The target was a type II toxin-antitoxin system HicB family antitoxin from Desulfovibrionaceae.

Target sequence: MRITIQMTQESDLVWRASALELPEVEARGESPQRAAQKVQALALRRLAERLEGDDFVPVLEDIAFDMPYFEPVAER

Starting antibody Fv, numbered sequentially along each chain: VH: EVKLVESGGGLVQPGGSLSLSCAASGFTFSYYDMTWVRQPPGKALEWLALIDNGADDPTTEYSASVKGRFTISRDNSQSILYLQMNALRAEDSATYYCTRESPGSFPLDYWGQGTTLTVSS VL: DIQMTQSPASLSVSVGETVTITCRATKNIDDKLAWYQQKQGRSPQLLVYAASNLEDGVPSRFSGSGSGTQFSLRINSLQSEDFGNYYCQHNYGFRSTFGGGTKLEIK

Predicted complex (target, then binder):
Amino acid sequence: MRITIQMTQESDLVWRASALELPEVEARGESPQRAAQKVQALALRRLAERLEGDDFVPVLEDIAFDMPYFEPVAER
Amino acid sequence: EVKLVESGGGLVQPGGSLSLSCAASGFTFSYYDMTWVRQPPGKALEWLALIDNGADDPTTEYSASVKGRFTISRDNSQSILYLQMNALRAEDSATYYCTRESPGSFPLDYWGQGTTLTVSS
Amino acid sequence: DIQMTQSPASLSVSVGETVTITCRATKNIDDKLAWYQQKQGRSPQLLVYAASNLEDGVPSRFSGSGSGTQFSLRINSLQSEDFGNYYCQHNYGFRSTFGGGTKLEIK
């Protein structure tokens, strides 16, 4: 399963990340790294819930995250 | 069952200090950002402070009305949220709610029953 | 900070009527708006998140709409248990603000 991470900077210290393939999987953090890590953790918890639930379908063979490019913070 | 139980409210004189606590159960506390909200008698809800779920250095934010006087903190091993309140004023008299923030779109999905602070001379 | 202007401040209506409560933000907050119900003497309860998503267990007569700066909560066919106070809240970024509230009273 491939999970596309989308990222938006809302302010200097507020980053928002979301997972395209998993509705309502969204997180925020004070850096792009922190937001990305939070959204990845939430996505994995959501997948675990699906595997444990009544709507379980095929066994997952792989999981991959497509991460967006985000600018280095070194220019500050 | 998700439960949030506040305690520590009471009567305090102006300029005094008080610490509130919120015991959390029924969910993995360390996975959630947590928030304090207050409501003066007969008045609107007021957002006060947030602490995120960072293990070592959680992000904290405060409303302008309490910044510098109040401190939010958490103990993930005991599943307790705290609010230290210093330099209390009459306008801080309110019911204080502990709330959980849902990680998806950040609503306050569970609320405690509240603990009441009265600041009077 | 982003301010939330909620209207009306109060309504007096009968069971069975349809009401609309509005909230306006001073800046674009996308869909980062929640609605809460608070009955007298009780803690608030989440009704709507992300502007239009109904929380589990909330009756379908409640609906939220809007995006950007203007939002509405609609209650169709009011029931006696719907009377109380209603609040909007933005959760755009880490800082948040509530609206001033709407008191919904039985006529």
């Amino acid at each position: 399963m491939r999970i596309t991470i989308q990222m938006t900077q809302e302010s200097d210290l507020v980053w928002r990340a979301s997972a395209l393939e998993l509705p309502e999987v969204e997180a925020r953090g004070e850096s792009p790294q922190r937001a990305a890590q939070k959204v990845q953790a939430l996505a994995l918890r959501r997948l675990a819930e699906r595997l444990e639930g009544d709507d379980f379908v095929p066994v997952l063979e792989d999981i991959a995250f497509d991460m967006p490019y985000f600018e280095p913070v070194a220019e500050r | 069952e998700v439960k949030l139980v506040e305690s520590g409210g009471g009567l305090v004189q102006p300029g005094g200090s008080l610490s509130l606590s919120c015991a959390a159960s029924g969910f993995t506390f360390s996975y959630y950002d947590m928030t304090w909200v207050r409501q003066p008698p007969g008045k609107a809800l007021e957002w006060l402070a947030l602490i995120d779920n960072g293990a070592d250095d959680p992000t904290t934010e405060y409303s302008a009305s309490v910044k510098g006087r109040f401190t939010i903190s958490r103990d993930n091993s005991q599943s307790i949220l705290y609010l230290q309140m210093n330099a209390l004023r009459a306008e801080d008299s309110a019911t204080y709610y502990c709330t959980r923030e849902s990680p998806g779109s950040f609503p306050l999905d569970y609320w405690g029953q509240g603990t009441t602070l009265t600041v009077s001379s | 900070d982003i301010q939330m202007t909620q209207s009306p401040a109060s309504l007096s209506v009968s069971v069975g009527e349809t009401v609309t409560i509005t909230c306006r933000a001073t800046k674009n907050i996308d869909d980062k708006l929640a609605w809460y119900q608070q009955k007298q003497g009780r803690s608030p309860q989440l009704l709507v998140y992300a502007a239009s998503n109904l929380e589990d267990g909330v009756p379908s007569r409640f609906s939220g709409s809007g995006s950007g700066t203007q939002f509405s909560l609609r209650i169709n066919s009011l029931q006696s248990e719907d009377f109380g106070n209603y609040y909007c809240q933005h959760n755009y970024g880490f800082r948040s603000t509530f609206g001033g509230g709407t008191k919904l009273e039985i006529k």

All structures and binding effects here were computed and would need confirming by experiment.

## Mutant 1

The predicted verdict on heavy-chain G104E was essentially unchanged binding. The CDR-H3 glycine had only grazed the target, whereas glutamate rested against target E24. Neighbouring heavy-chain residues gained hydrogen bonds to target E26, but salt bridges to target R34 and E26 disappeared, perhaps cancelling the gain. The starting design remained the reference.

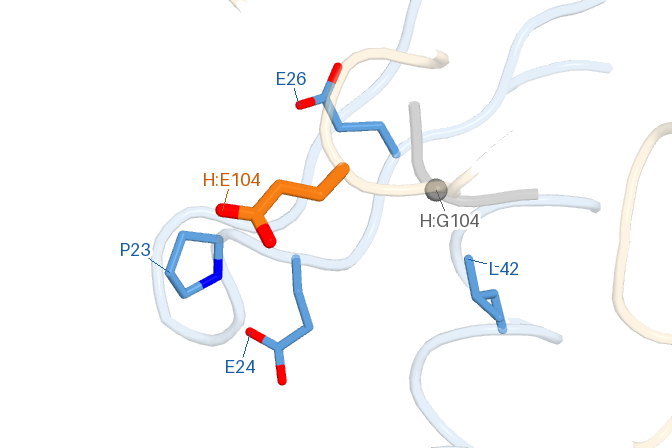
Heavy-chain G104E near target E24, E26 and L42, with the old side chain gray, the new one orange and target residues blue. These views use one predicted model apiece and draw its polar contacts as dashes; the discussion ignores those that don't recur across predictions.

## Mutant 2

With heavy-chain P103R + light-chain F94T, binding was predicted to be compromised. The proline had contacted target L42, and the phenylalanine target V14, R28 and G29. The mutant could not be placed reliably. Arginine near target R45 may have been repelled, but neither mutation was tested alone.

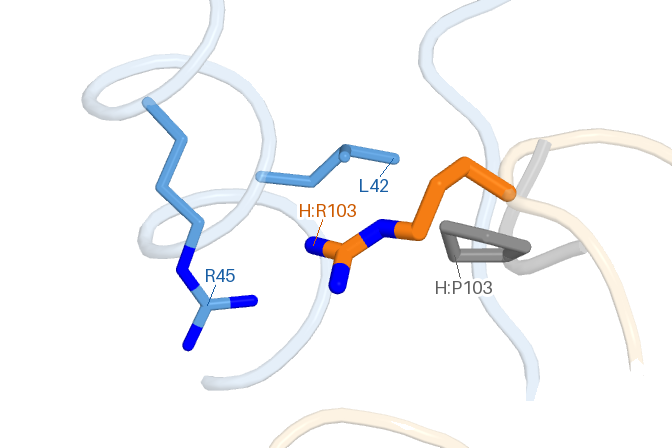
Heavy-chain P103R overlaid on the reference pose, near target L42 and R45.

## Mutant 3

Introduced into CDR-H1, heavy-chain Y31L was computed to be roughly neutral for binding. Tyrosine had lain against target R45, while leucine met target E24 in a shifted pose. The tyrosine ring therefore seemed dispensable.

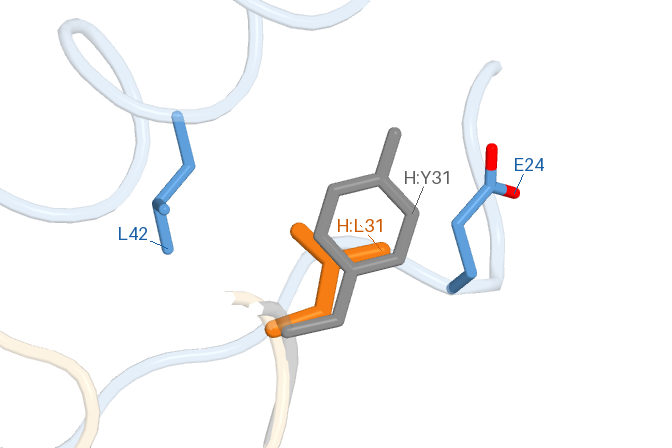
Heavy-chain Y31L near target E24 and L42, with the reference overlaid on the new pose.

## Mutant 4

In the heavy-chain F106L + light-chain Y92F mutant, predicted recognition of the target about equalled the reference's. Leucine kept the contact with target R28 but lost A27. Light-chain F92 still lay against target E10, suggesting that this contact needed no hydroxyl.

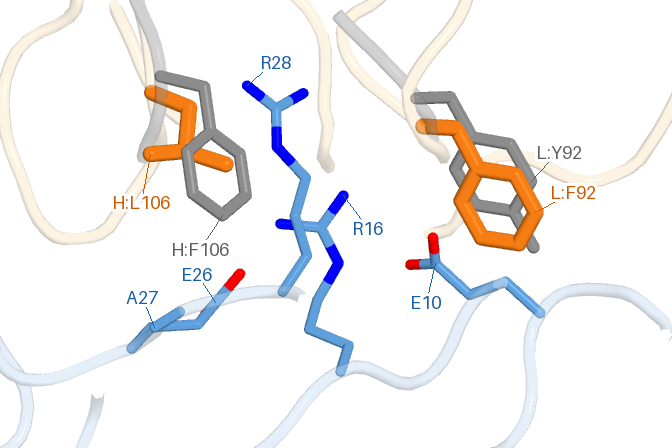
Heavy-chain F106L + light-chain Y92F with target E10, A27 and R28.

## Mutant 5

The computed verdict on heavy-chain N53Q + F106D was little change in binding. The pose shifted, and glutamine reached target L42 and the E26 backbone, where asparagine had only brushed K38. Aspartate replaced aromatic packing with salt bridges to target R16 and R28, but nearby target E10 and E26 may have offset that attraction.

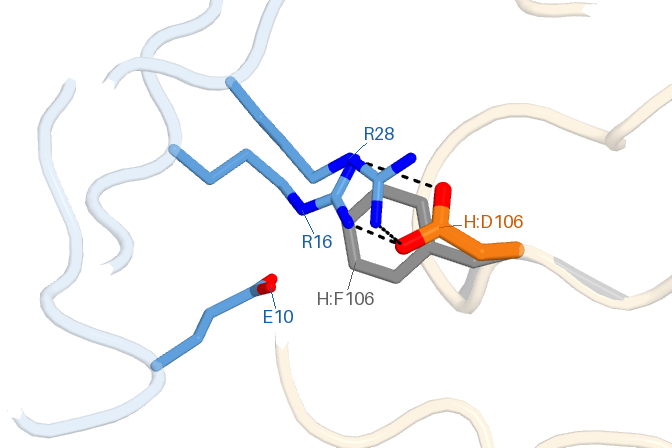
Heavy-chain F106D near target E10, R16 and R28, with the reference overlaid on the new pose.

## Mutant 6

Heavy-chain Y31F + light-chain N91D was expected to leave binding much as it was. In a shifted pose, the ring left target R45 for V25, L42 and R46. Aspartate turned a marginal contact with target R28 into a salt bridge, but heavy-chain D52 lost its bridge to target R34, possibly an even trade.

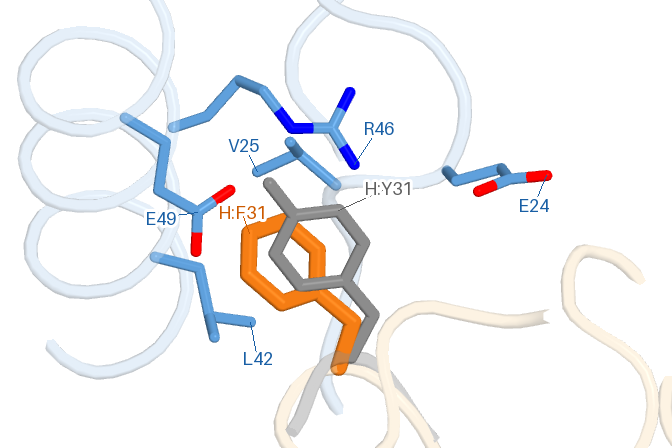
Heavy-chain Y31F near target V25, L42 and R46, with the reference overlaid on the new pose.

## Mutant 7

Heavy-chain Y31R was another neutral change for predicted binding. Like tyrosine, arginine lay against target R45, despite their matching charges. Position 31 appeared tolerant of very different side chains.

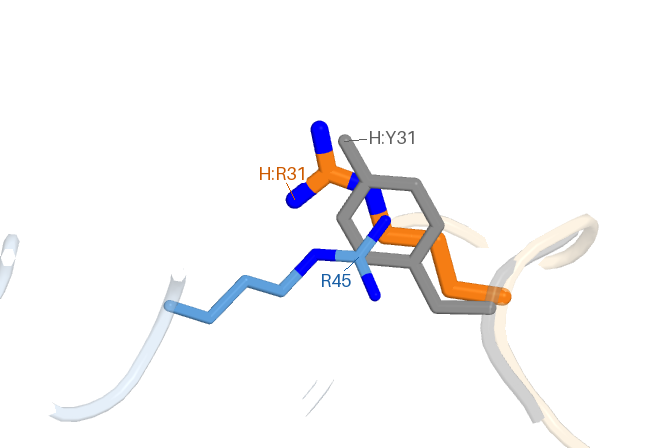
Heavy-chain Y31R beside target R45.

## Mutant 8

With heavy-chain N53W + light-chain F94Y, modelled recognition stayed about level with the reference. Tryptophan covered target K38 and L42, more than asparagine had reached, and its backbone hydrogen-bonded to target R34. Tyrosine kept the phenylalanine's contacts. Why the added packing brought no clear benefit was not evident.

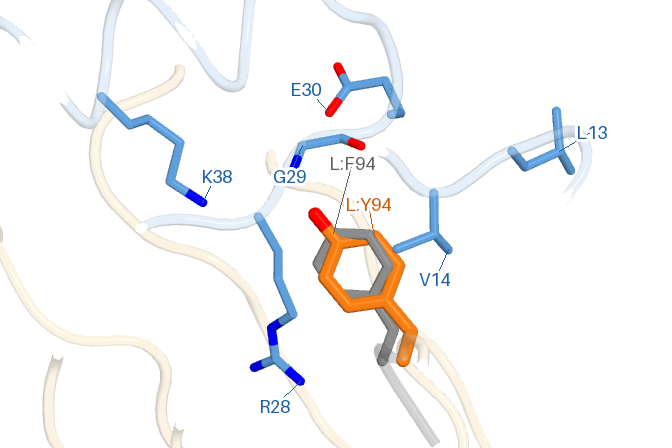
Light-chain F94Y near target V14, R28 and G29.

## Mutant 9

The predicted verdict on heavy-chain D33Y was reduced binding. This CDR-H1 aspartate had formed a salt bridge with target R28, and the mutant had no dependable pose. Losing the charge, adding bulk or both could have been responsible.

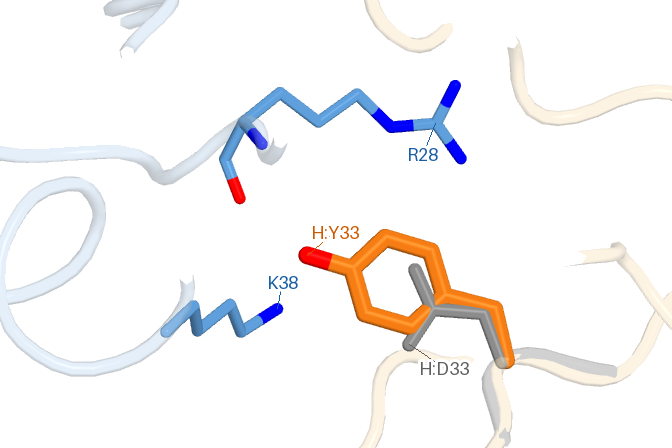
Heavy-chain D33Y overlaid on the reference pose, near target R28 and K38.

## Mutant 10

Heavy-chain G104P was predicted to leave binding largely untouched. Like glycine, proline only skimmed target E26, although the pose moved. Glycine's flexibility did not seem essential here.

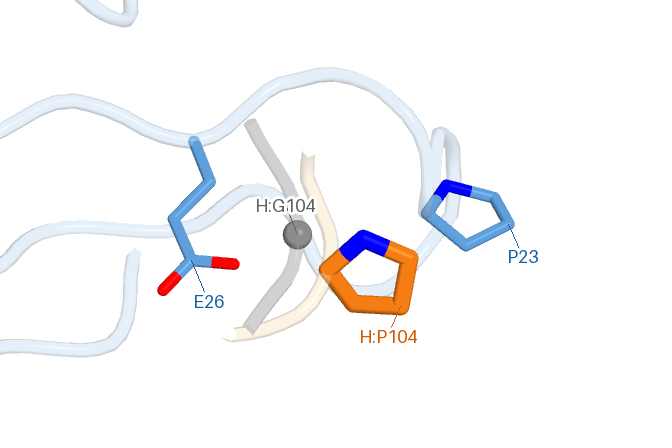
Heavy-chain G104P near target P23 and E26, with the reference overlaid on the new pose.

## Mutant 11

Heavy-chain D33K + light-chain N91P was a large setback for computed binding, and no credible pose emerged. Lysine reversed the charge that had paired with target R28, while proline constrained CDR-L3 near the same arginine. Harm from losing the aspartate would fit D33Y, but the proline's share was unknown.

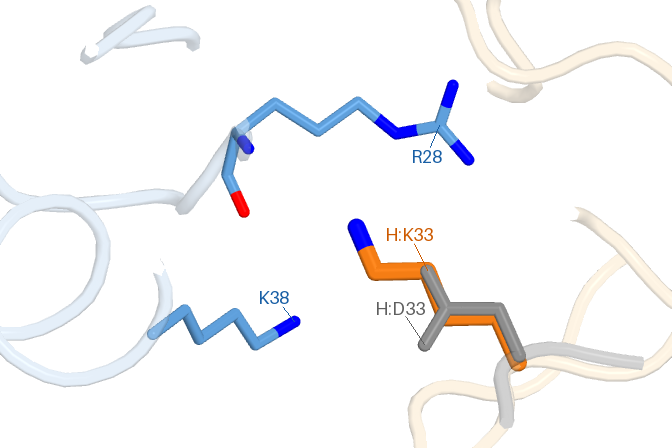
Heavy-chain D33K overlaid on the reference pose, near target R28 and K38.

## Mutant 12

In the heavy-chain P103E + light-chain Y92W mutant, predicted recognition improved over the reference. Glutamate kept proline's contact with target L42 and added salt bridges to R45 and R46 on the same helix. Tryptophan, like tyrosine, lay against target E10. A preference for acid at 103 would also fit the P103R mutant, though neither mutation here was isolated. This became the reference.

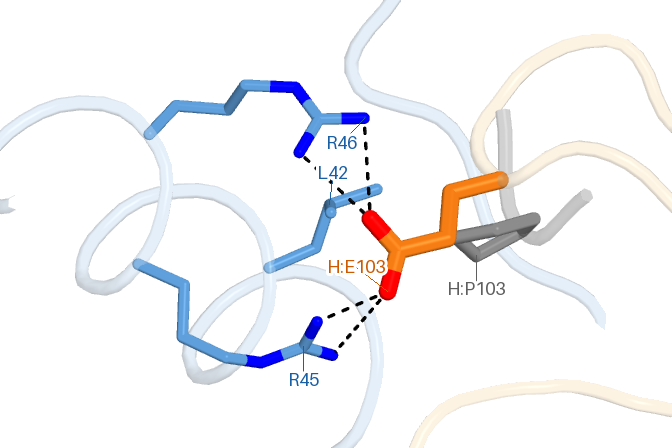
Heavy-chain P103E with target L42, R45 and R46.

## Mutant 13

The computed verdict on heavy-chain L50E + light-chain F94L was improved binding. Heavy-chain L50 had scarcely reached target R28, and glutamate found no stable partner. Light-chain L94 settled against the hydrophobic target L13 and V14, leaving R28 and G29.

Heavy-chain D33 switched from target R28 to K38, heavy-chain E101 lost its R28 bridge, and hydrogen bonds formed to target R16 and R34. These mixed changes did not clearly explain the gain. Both mutations were carried into the reference.

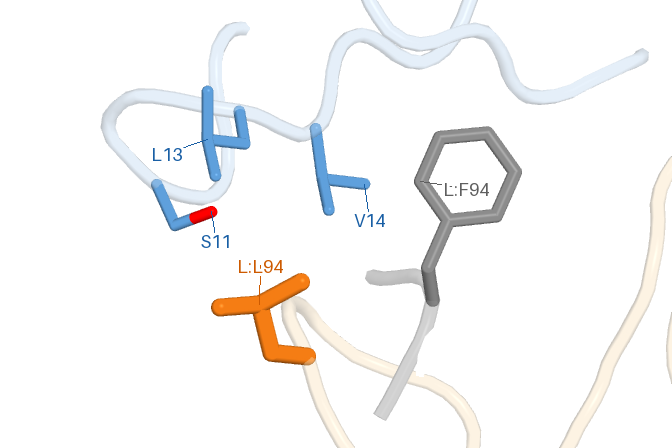
Light-chain F94L near target S11, L13 and V14, with the previous reference overlaid on the new pose.

## Mutant 14

With heavy-chain G54W, binding was predicted to improve. The CDR-H2 glycine had hardly met target R34, whereas tryptophan spread across R34, Q37 and K38. Its broad ring probably suited the long aliphatic portions of these helical side chains. Heavy-chain E50 also gained a salt bridge to target R28, while heavy-chain D33 lost its bridge to target K38. The mutant became the reference.

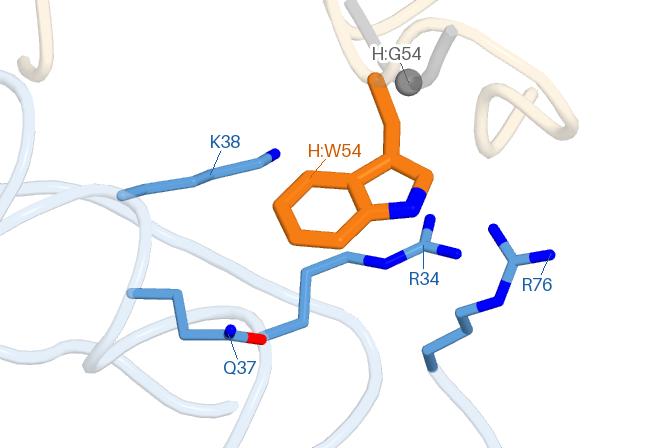
Heavy-chain G54W with target R34, Q37 and K38.

## Mutant 15

Introduced into CDR-H3, heavy-chain E101I was a major setback for predicted binding. In the current reference, this glutamate again formed a salt bridge with target R28, which isoleucine only grazed. Light-chain contacts with target R16 and T8 were also lost. New packing by heavy-chain F106 apparently could not compensate, and the mutation was dropped.

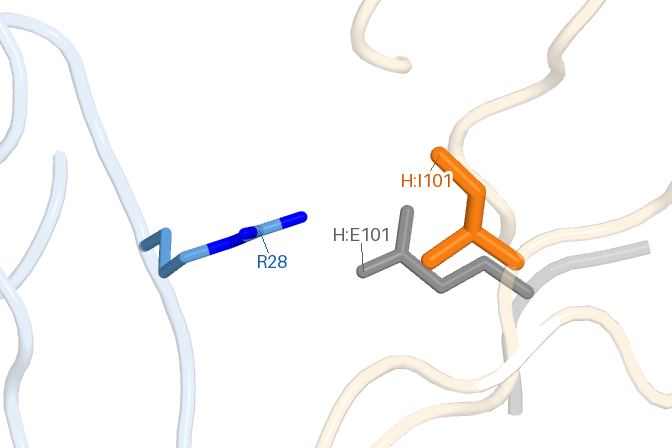
Heavy-chain E101I beside target R28.

## Mutant 16

In the light-chain K32W mutant, modelled recognition was far poorer than in the reference. The CDR-L1 lysine had formed a salt bridge with target E26 while lying against R16. Tryptophan touched both but could not pair with the acid, and light-chain W92 lost target T8. The charge pair probably outweighed any repulsion from target R16, so lysine was kept.

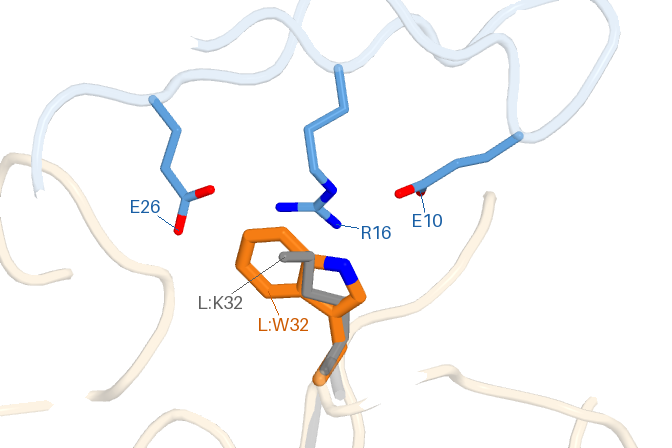
Light-chain K32W with target E10, R16 and E26.

## Final design and target preferences

Mutant 14 was the best design, combining heavy-chain L50E + G54W + P103E with light-chain Y92W + F94L. Its predicted binding was far better than the starting design's, with moderate confidence in the modelled interface.

Final sequence: VH: EVKLVESGGGLVQPGGSLSLSCAASGFTFSYYDMTWVRQPPGKALEWLAEIDNWADDPTTEYSASVKGRFTISRDNSQSILYLQMNALRAEDSATYYCTRESEGSFPLDYWGQGTTLTVSS VL: DIQMTQSPASLSVSVGETVTITCRATKNIDDKLAWYQQKQGRSPQLLVYAASNLEDGVPSRFSGSGSGTQFSLRINSLQSEDFGNYYCQHNWGLRSTFGGGTKLEIK

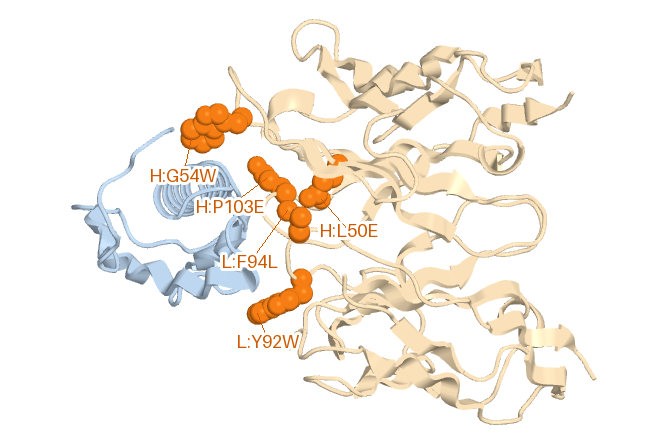
The final complex, with the target pale blue, the binder pale orange and side chains differing from the start as orange spheres.

The predictions favored acids facing the target's basic residues: heavy-chain E101 and E50 at target R28, heavy-chain D52 at target R34 and K38, and heavy-chain E103 at target R45 and R46. Target E26 was best served by the positive light-chain K32. Packing came from heavy-chain W54 on the target helix and light-chain W92 on target T8 and E10, while light-chain N91 and G93 supplied hydrogen bonds to the target's strands.

Heavy-chain positions 31, 53, 104 and 106 tolerated the changes tried without clear gain. The predictions argued against replacing heavy-chain E101 or light-chain K32 with hydrophobic residues, or heavy-chain D33 with tyrosine. Positive charges at heavy-chain 33 and 103 also looked best avoided, although each was tested only alongside another mutation.